Client: The target is acylphosphatase from Tephritidae: MSVELPKPRVKKVELYACEFEISARVPRELFNQFLENEINELGIRGWAQEIDDGCIKGRLEGEISKMDKLKAVLRNSPQFGSKIIGTVFGELRKIQKYTGIKFEIIC
The starting nanobody is: EVQLVESGGGLVQPGGSLTLSCAASGFTFSPFLMAWYRQAPGKKRELVAYINIDGPPYYMKSVKGRFTISRDNAKNSVYLQMNSLRAEDTAVYYCAAAGEGEIYLYWGQGTLVTVSS

The predicted pose of the binder on its target:
Amino acid sequence: MSVELPKPRVKKVELYACEFEISARVPRELFNQFLENEINELGIRGWAQEIDDGCIKGRLEGEISKMDKLKAVLRNSPQFGSKIIGTVFGELRKIQKYTGIKFEIIC
Amino acid sequence: EVQLVESGGGLVQPGGSLTLSCAASGFTFSPFLMAWYRQAPGKKRELVAYINIDGPPYYMKSVKGRFTISRDNAKNSVYLQMNSLRAEDTAVYYCAAAGEGEIYLYWGQGTLVTVSS
């Protein structure tokens, strides 16, 4: 059992992790750099790897509000429209800390 | 045969401006998307900006507010207006394009931009 000690009243953020998969009919070098930029701009961390042409799978770590913004970006992208053919976000699980310093797509 | 030809590179002082152009040929229809990439010595090629045939342009964080991408579909051309240039913008700039549904980019030969005092 882990008991959190009382902390000063300052910015307290709750962190979550989930797995994710995205499928898109966009050139992979362009889409991957777009996705890395968007995820890192939101302060979300994690990693992903390409598992098929146009399909990537990985893990996101961050605040729920930032993950919701990412979902909205992917759902409503004016640049890609229907070219993002699938997005799957797994169950959110609370985590105590980030496991890395940024988001990156691993070749 | 698809060909992309960049032009407009050169030497410019910090704070200066430069316009790059790229003409695409060999596509049956106008390319669905056109993009600019750049590669500095010893670094990976990185996306700068892209624009698809129907949507608004997209910019990477490092250039947003300083660079403007535009396209002329009648000429199958894409442009990059670069303002407030910095030393870190020094790179070979590549034009790229793809047709609808394609998952690989066609690439130009590149044009060198040097930002130096």

Consultant: Every structure and outcome here comes from comparing computed predictions, not from measurement.

Client: Numbering sequentially along each chain, binder Tyr58 in CDR2 lies against target Phe34, Glu38 and Gln79 and hydrogen-bonds to Asn37 and Glu38. Is the Tyr58→Gln mutant a stronger binder?

Consultant: No, it's predicted to be far weaker, with no reliable pose. Glutamine may be too polar to cover target Phe34.

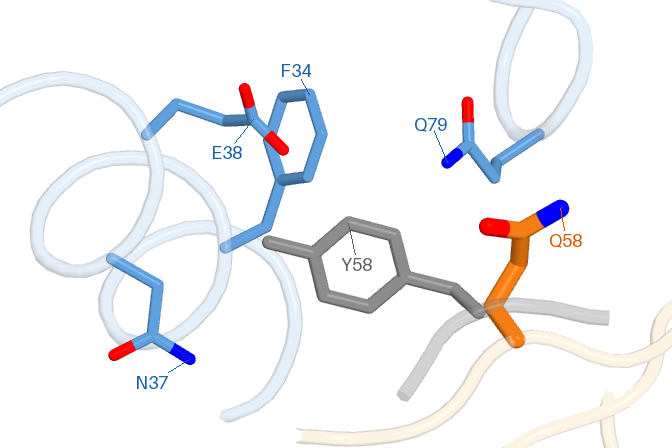
Tyr58→Gln near target Phe34, Asn37, Glu38 and Gln79, with the old side chain gray, the new orange and target residues blue. These views use one predicted model apiece and draw its polar contacts as dashes; only those that persist from model to model count as bonds in the text.

Client: In CDR3, Tyr104 grazes target Pro27, Arg28 and Asp53. Does Tyr104→His bind less or more avidly?

Consultant: About equally, by prediction. Histidine only brushes Pro27, so neither ring seems to contribute much.

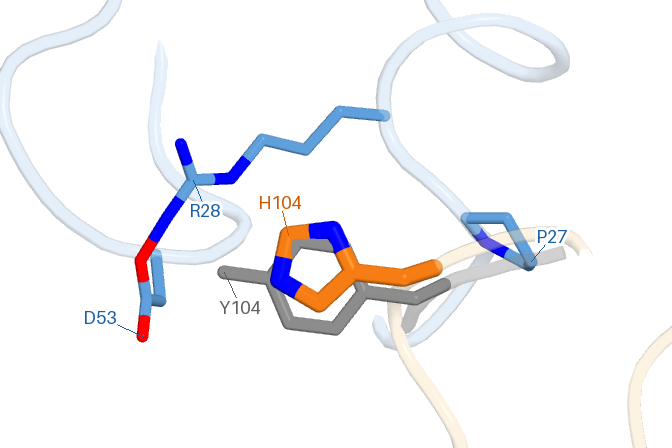
Tyr104→His near target Pro27, Arg28 and Asp53.

Client: Should Phe32→Gln/Asn52→Tyr/Tyr104→Trp go into affinity maturation? Binder Phe32 leans on target Lys83, Asn52 hydrogen-bonds to target Gln79's backbone, and Tyr104 is peripheral.

Consultant: Optional; predicted binding seems unaffected. Gln32 lets go of Lys83, and binder Glu100 loses its salt bridge there, but Tyr52 meets target Phe80 and Lys83, perhaps compensating. The start remains the working design.

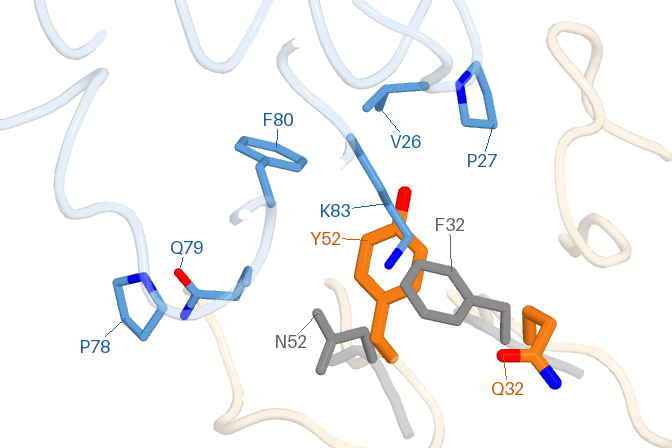
Asn52→Tyr and Phe32→Gln near target Gln79, Phe80 and Lys83.

Client: CDR3's Glu102 skims target Val26 and Pro27. Is Glu102→Val a stronger binder?

Consultant: No, it's predicted to be weaker, with no dependable pose. Such faint contacts don't explain the loss.

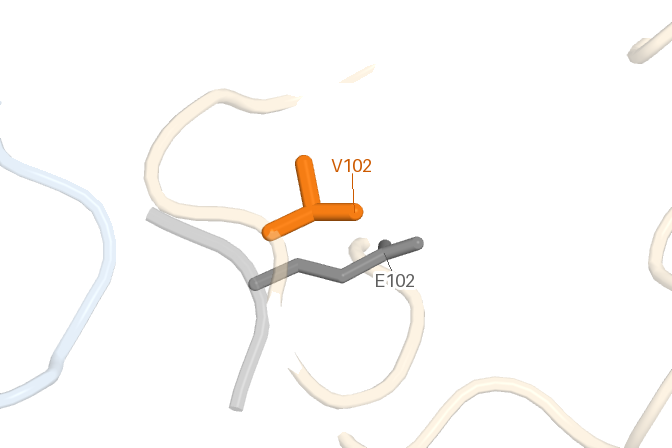
Glu102→Val, with no target residue close enough to draw.

Client: Binder Pro56 rests on target Pro78, and Leu105 on target Pro27. Does Pro56→Gly/Leu105→Asp bind less or more avidly?

Consultant: Far less avidly in the prediction, and its placement is uncertain. Glycine may loosen CDR2, or aspartate may put charge against a nonpolar ring.

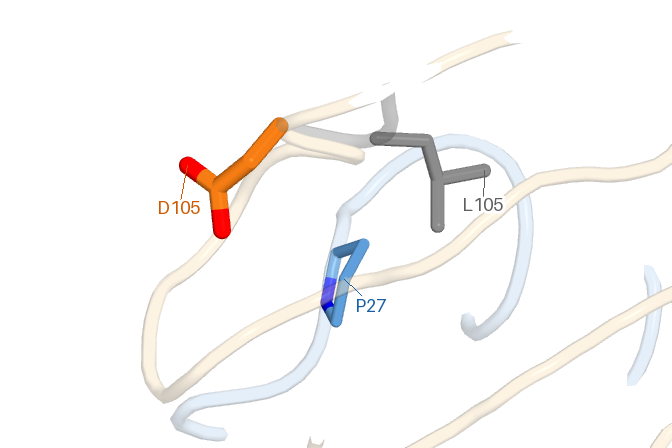
Leu105→Asp near target Pro27, with the mutant laid onto the earlier design's pose.

Client: Should Pro57→Thr/Tyr58→Leu go forward? Binder Pro57 just reaches target Gln79, while Tyr58 spans target Phe34, Asn37, Glu38 and Gln79.

Consultant: No; it's expected to undermine binding severely. No trustworthy pose emerges, and losing either proline's rigidity or tyrosine's fit could be responsible.

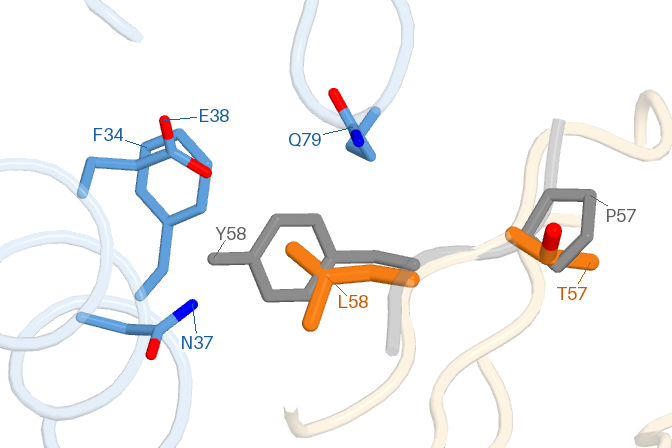
Pro57→Thr/Tyr58→Leu near target Phe34, Asn37, Glu38 and Gln79.

Client: Binder Tyr50 nestles against target Leu30, Gln79 and Phe80. Binder Ile103 touches target Asp53 and pairs backbones with Arg28, while Leu105 covers target Pro27. Is Tyr50→Asn/Ile103→Leu/Leu105→Tyr stronger?

Consultant: No, it's modelled as weaker, without a settled pose. Removing the ring at 50 plausibly costs hydrophobic contact, though no change is isolated.

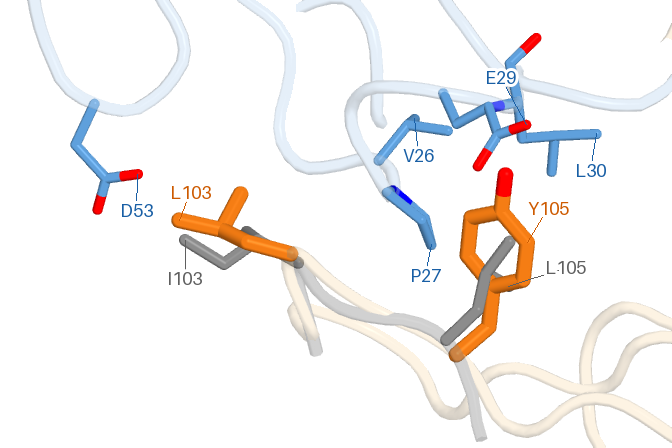
Ile103→Leu and Leu105→Tyr near target Pro27, Leu30 and Asp53.

Client: Does Pro56→Ile/Tyr104→Glu bind less or more avidly? The proline sits on target Pro78, and the tyrosine hardly engages Pro27, Arg28 and Asp53.

Consultant: More avidly, the prediction says, so this becomes the working design. Ile56 reaches target Pro78 and Gln79, and Glu104 forms a salt bridge with target Arg28. Binder Asn52 adds a hydrogen bond to Pro78's backbone, and Ala98 meets target Pro27. Wider packing, charge pairing or both may help.

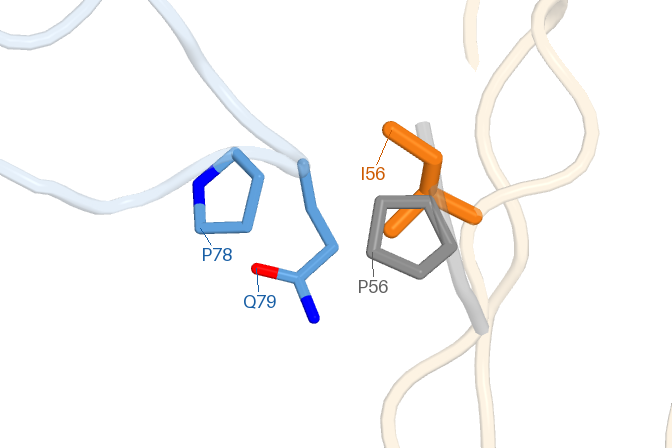
Pro56→Ile near target Pro78 and Gln79.

Client: Should Leu33→Gln/Ile56→Pro/Gly101→Asn go into maturation? Binder Leu33 contacts target Pro27, Ile56 covers target Pro78 and Gln79, and Gly101's backbone hydrogen-bonds to target Arg25.

Consultant: No; it seems to undermine predicted binding. Gln33 still meets Pro27, but Asn101 loses the Arg25 bond, Pro56 reaches only Pro78, and neighbouring CDR2 hydrogen bonds disappear. Any of these could matter.

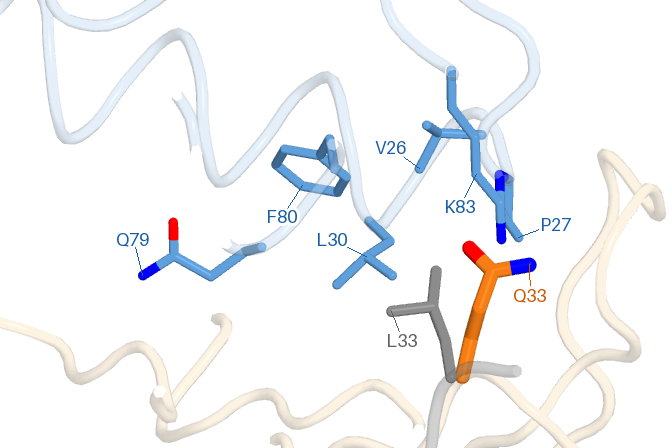
Leu33→Gln near target Pro27, Leu30 and Phe80.

Client: Binder Tyr50 now sits among target Leu30, Phe34, Gln79 and Phe80. Is Tyr50→Phe a stronger binder?

Consultant: Yes, predicted to be far stronger, and it joins the working design. The ring keeps the same neighbours, although binder Gly101 loses its bond to target Arg25. This largely hydrophobic pocket probably disfavors a hydroxyl that must shed water without gaining a partner.

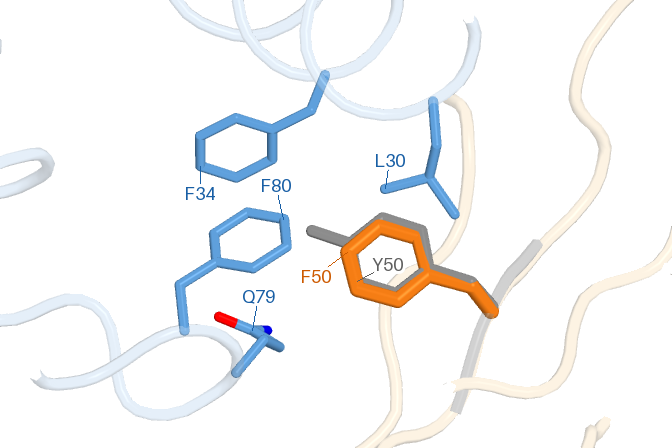
Tyr50→Phe among target Leu30, Phe34, Gln79 and Phe80.

Client: Binder Asn52 hydrogen-bonds to the backbone of target Pro78 and Gln79, Pro57's backbone bonds to Gln79, and Gly101 has no stable contact. Does Asn52→Gln/Pro57→Tyr/Gly101→Glu bind less or more avidly?

Consultant: Less avidly, as computed. Gln52 bonds only to Gln79, Tyr57 loses its bond, and Glu101 finds no partner. Binder Phe50 also leaves target Phe34, and Glu100's salt bridge breaks, suggesting a disturbed fit.

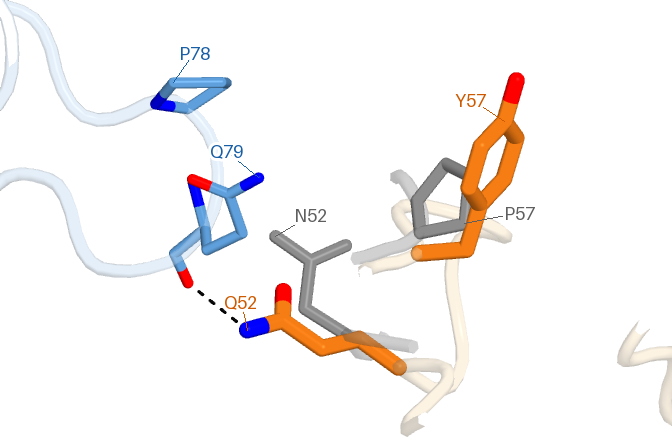
Asn52→Gln and Pro57→Tyr near target Pro78 and Gln79.

Client: Should Ile56→Tyr go forward, given that isoleucine lies against target Pro78 and Gln79?

Consultant: Optional; modelled binding seems unaffected, so Ile56 stays. Tyrosine covers the same residues and binder Gly101 regains its bond to target Arg25, but extra bulk apparently adds little.

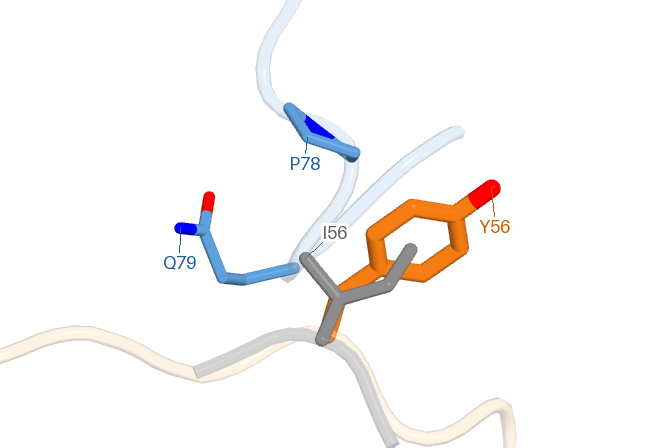
Ile56→Tyr near target Pro78 and Gln79.

Client: Is Tyr58→Ile stronger? The tyrosine still covers target Phe34 and Gln79 and bonds to Asn37 and Glu38.

Consultant: No, it's predicted to be much weaker. Isoleucine keeps Phe34 and Gln79 but loses those hydrogen bonds. Binder Pro57's bond to Gln79 and Met60's contact with target Gln33 also go, though these losses may not be the whole explanation.

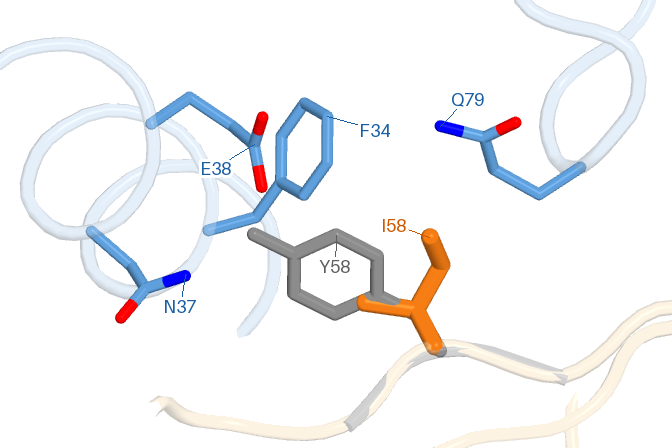
Tyr58→Ile near target Phe34, Asn37, Glu38 and Gln79.

Client: Binder Phe50 fills its pocket, Glu100 lies along target Lys83 in a salt bridge, and Leu105 touches target Pro27. Does Phe50→Tyr/Glu100→Asp/Leu105→Phe bind less or more avidly?

Consultant: Less avidly, by prediction. Asp100 keeps the bridge and Phe105 adds target Leu30, but Tyr50 loses target Phe34. The restored hydroxyl is the likeliest cause, given the single change at 50.

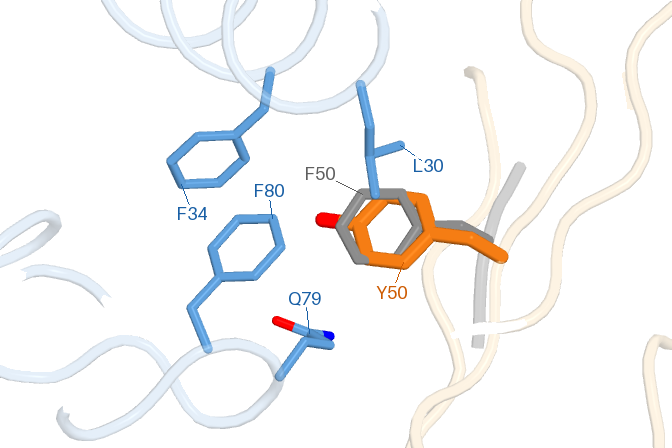
Phe50→Tyr among target Leu30, Phe34, Gln79 and Phe80.

Client: Should Phe50→Tyr/Ile103→Thr/Glu104→Lys go into maturation? Besides the pocket ring, it replaces Ile103, backbone-bonded to target Arg28, and Glu104, which currently only grazes target Pro27.

Consultant: No; predicted binding falls sharply. Tyr50 again loses target Phe34, and Thr103 trades the Arg28 bond for contact with target Arg25. Lysine near these arginines may add repulsion.

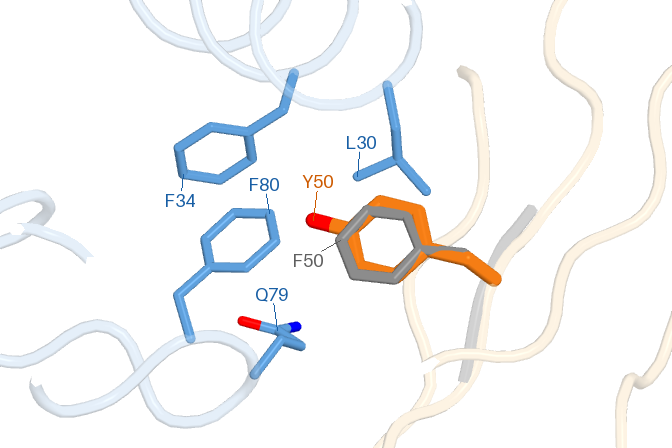
Phe50→Tyr in this mutant, beside target Leu30, Phe34, Gln79 and Phe80.

Client: Is Phe50→Trp/Asn52→Leu/Tyr59→Gly stronger? Binder Phe50 occupies the pocket, Asn52 bonds to target Pro78 and Gln79, and Tyr59 brushes target Asn37.

Consultant: No, it's computed to be far weaker. Trp50 loses target Phe34 and Phe80, Leu52 cannot make asparagine's hydrogen bonds, and Gly59 holds no contact. Tryptophan may be too large, and glycine may destabilize the strand.

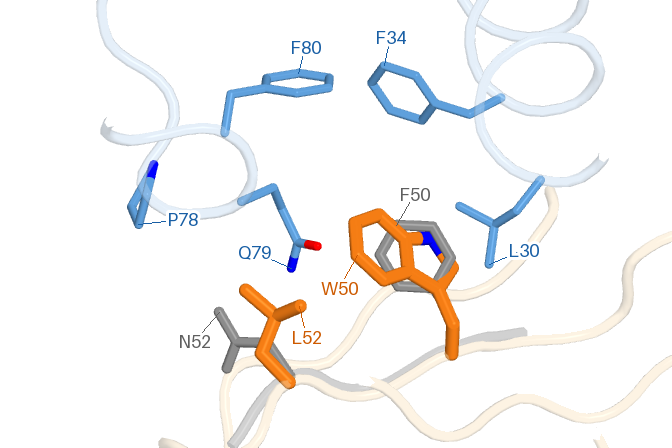
Phe50→Trp and Asn52→Leu near target Leu30, Phe34, Pro78, Gln79 and Phe80.

Client: Does Tyr58→Val bind less or more avidly? It replaces the ring contacting target Phe34, Asn37, Glu38 and Gln79.

Consultant: About equally in the prediction, so Tyr58 stays. Like isoleucine, valine keeps Phe34 and Gln79 without the hydrogen bonds, so those bonds seem dispensable here. New contacts elsewhere, including binder Phe32 with target Phe80, may compensate, but they don't clearly explain why valine fares so differently.

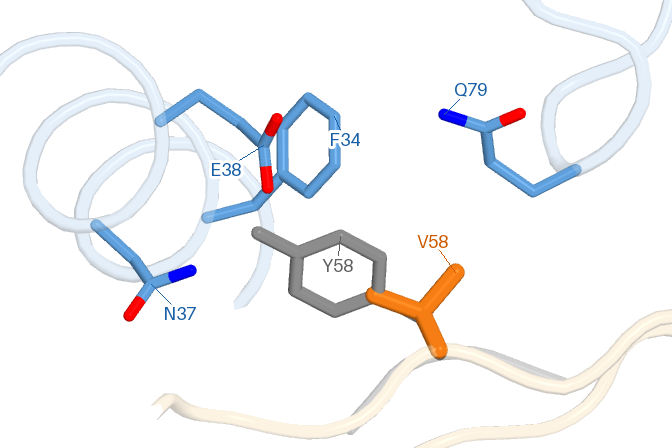
Tyr58→Val near target Phe34, Asn37, Glu38 and Gln79.

Client: Should Phe29→Ser/Ile56→Asn/Ile103→Leu go forward? In the binder, CDR1's Phe29 has no lasting contact, Ile56 covers target Pro78 and Gln79, and Ile103 pairs backbones with target Arg28.

Consultant: Yes; it seems to boost predicted binding and becomes the working design. Asn56 keeps the packing and hydrogen-bonds to Pro78's backbone. Leu103 keeps its bond while settling against target Arg25, Arg28 and Asp53, and binder Gly101 bonds to Arg25 again. Ser29 remains unengaged. Both loops appear to fit more closely, but no single change can take the credit.

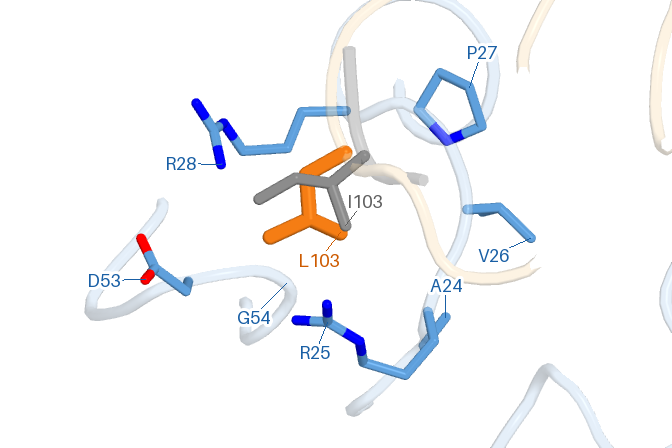
Ile103→Leu near target Arg25, Arg28 and Asp53.

Client: Binder Phe32 rests on target Lys83, Phe50 fills the pocket, and Asn56 bonds to target Pro78. Is Phe32→Trp/Phe50→Asp/Asn56→Asp stronger?

Consultant: No, it's predicted to be far weaker. Trp32 adds target Val26 and Phe80, but Asp50 retains only target Leu30, and Asp56 loses the Pro78 bond. A charge in the hydrophobic pocket is probably costly.

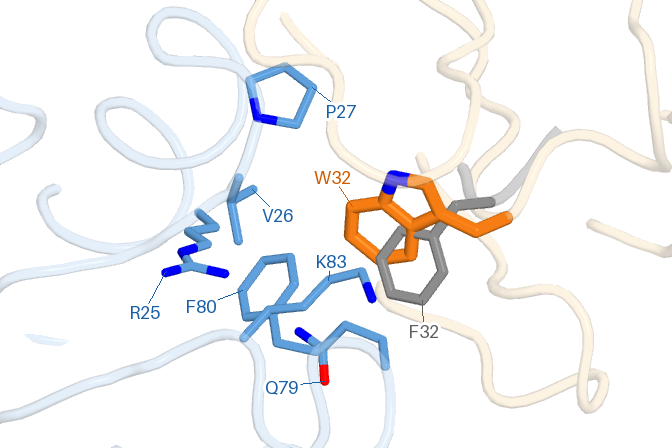
Phe32→Trp near target Val26, Phe80 and Lys83.

Client: Which design comes out best?

Consultant: The one carrying Phe29→Ser/Tyr50→Phe/Pro56→Asn/Ile103→Leu/Tyr104→Glu, predicted to bind far better than the start, with a confidently modelled interface: EVQLVESGGGLVQPGGSLTLSCAASGFTSSPFLMAWYRQAPGKKRELVAFINIDGNPYYMKSVKGRFTISRDNAKNSVYLQMNSLRAEDTAVYYCAAAGEGELELYWGQGTLVTVSS

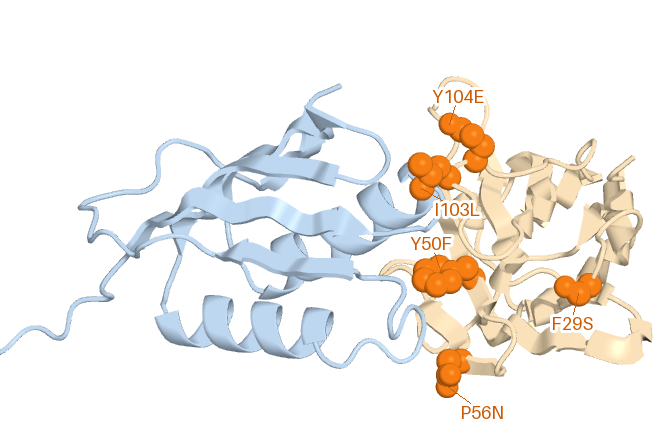
The whole final complex, with the target pale blue, the binder pale orange and side chains that differ from the start as orange spheres.

Client: What does this target want from a binder?

Consultant: The predictions most clearly favor phenylalanine at binder position 50, against target Leu30, Phe34 and Phe80. Beside it they favor Tyr58, reaching target Asn37 and Glu38, with valine the only tolerated replacement tried.

On evidence from combined changes, they favor asparagines at 52 and 56 to bond with the target backbone around Pro78, leucine at 103 along target Arg25 and Arg28, and glutamate at 104 near Arg28. The best design also keeps nonpolar Leu33 and Leu105 on target Pro27, and pairs binder Glu100, Lys61 and Arg45 with target Lys83, Glu41 and Glu29 respectively.

They disfavor tyrosine at 50, glutamine or isoleucine at 58, and valine at 102. Less certainly, they argue against polar or oversized residues at 50, lysine at 104 and aspartate at 105.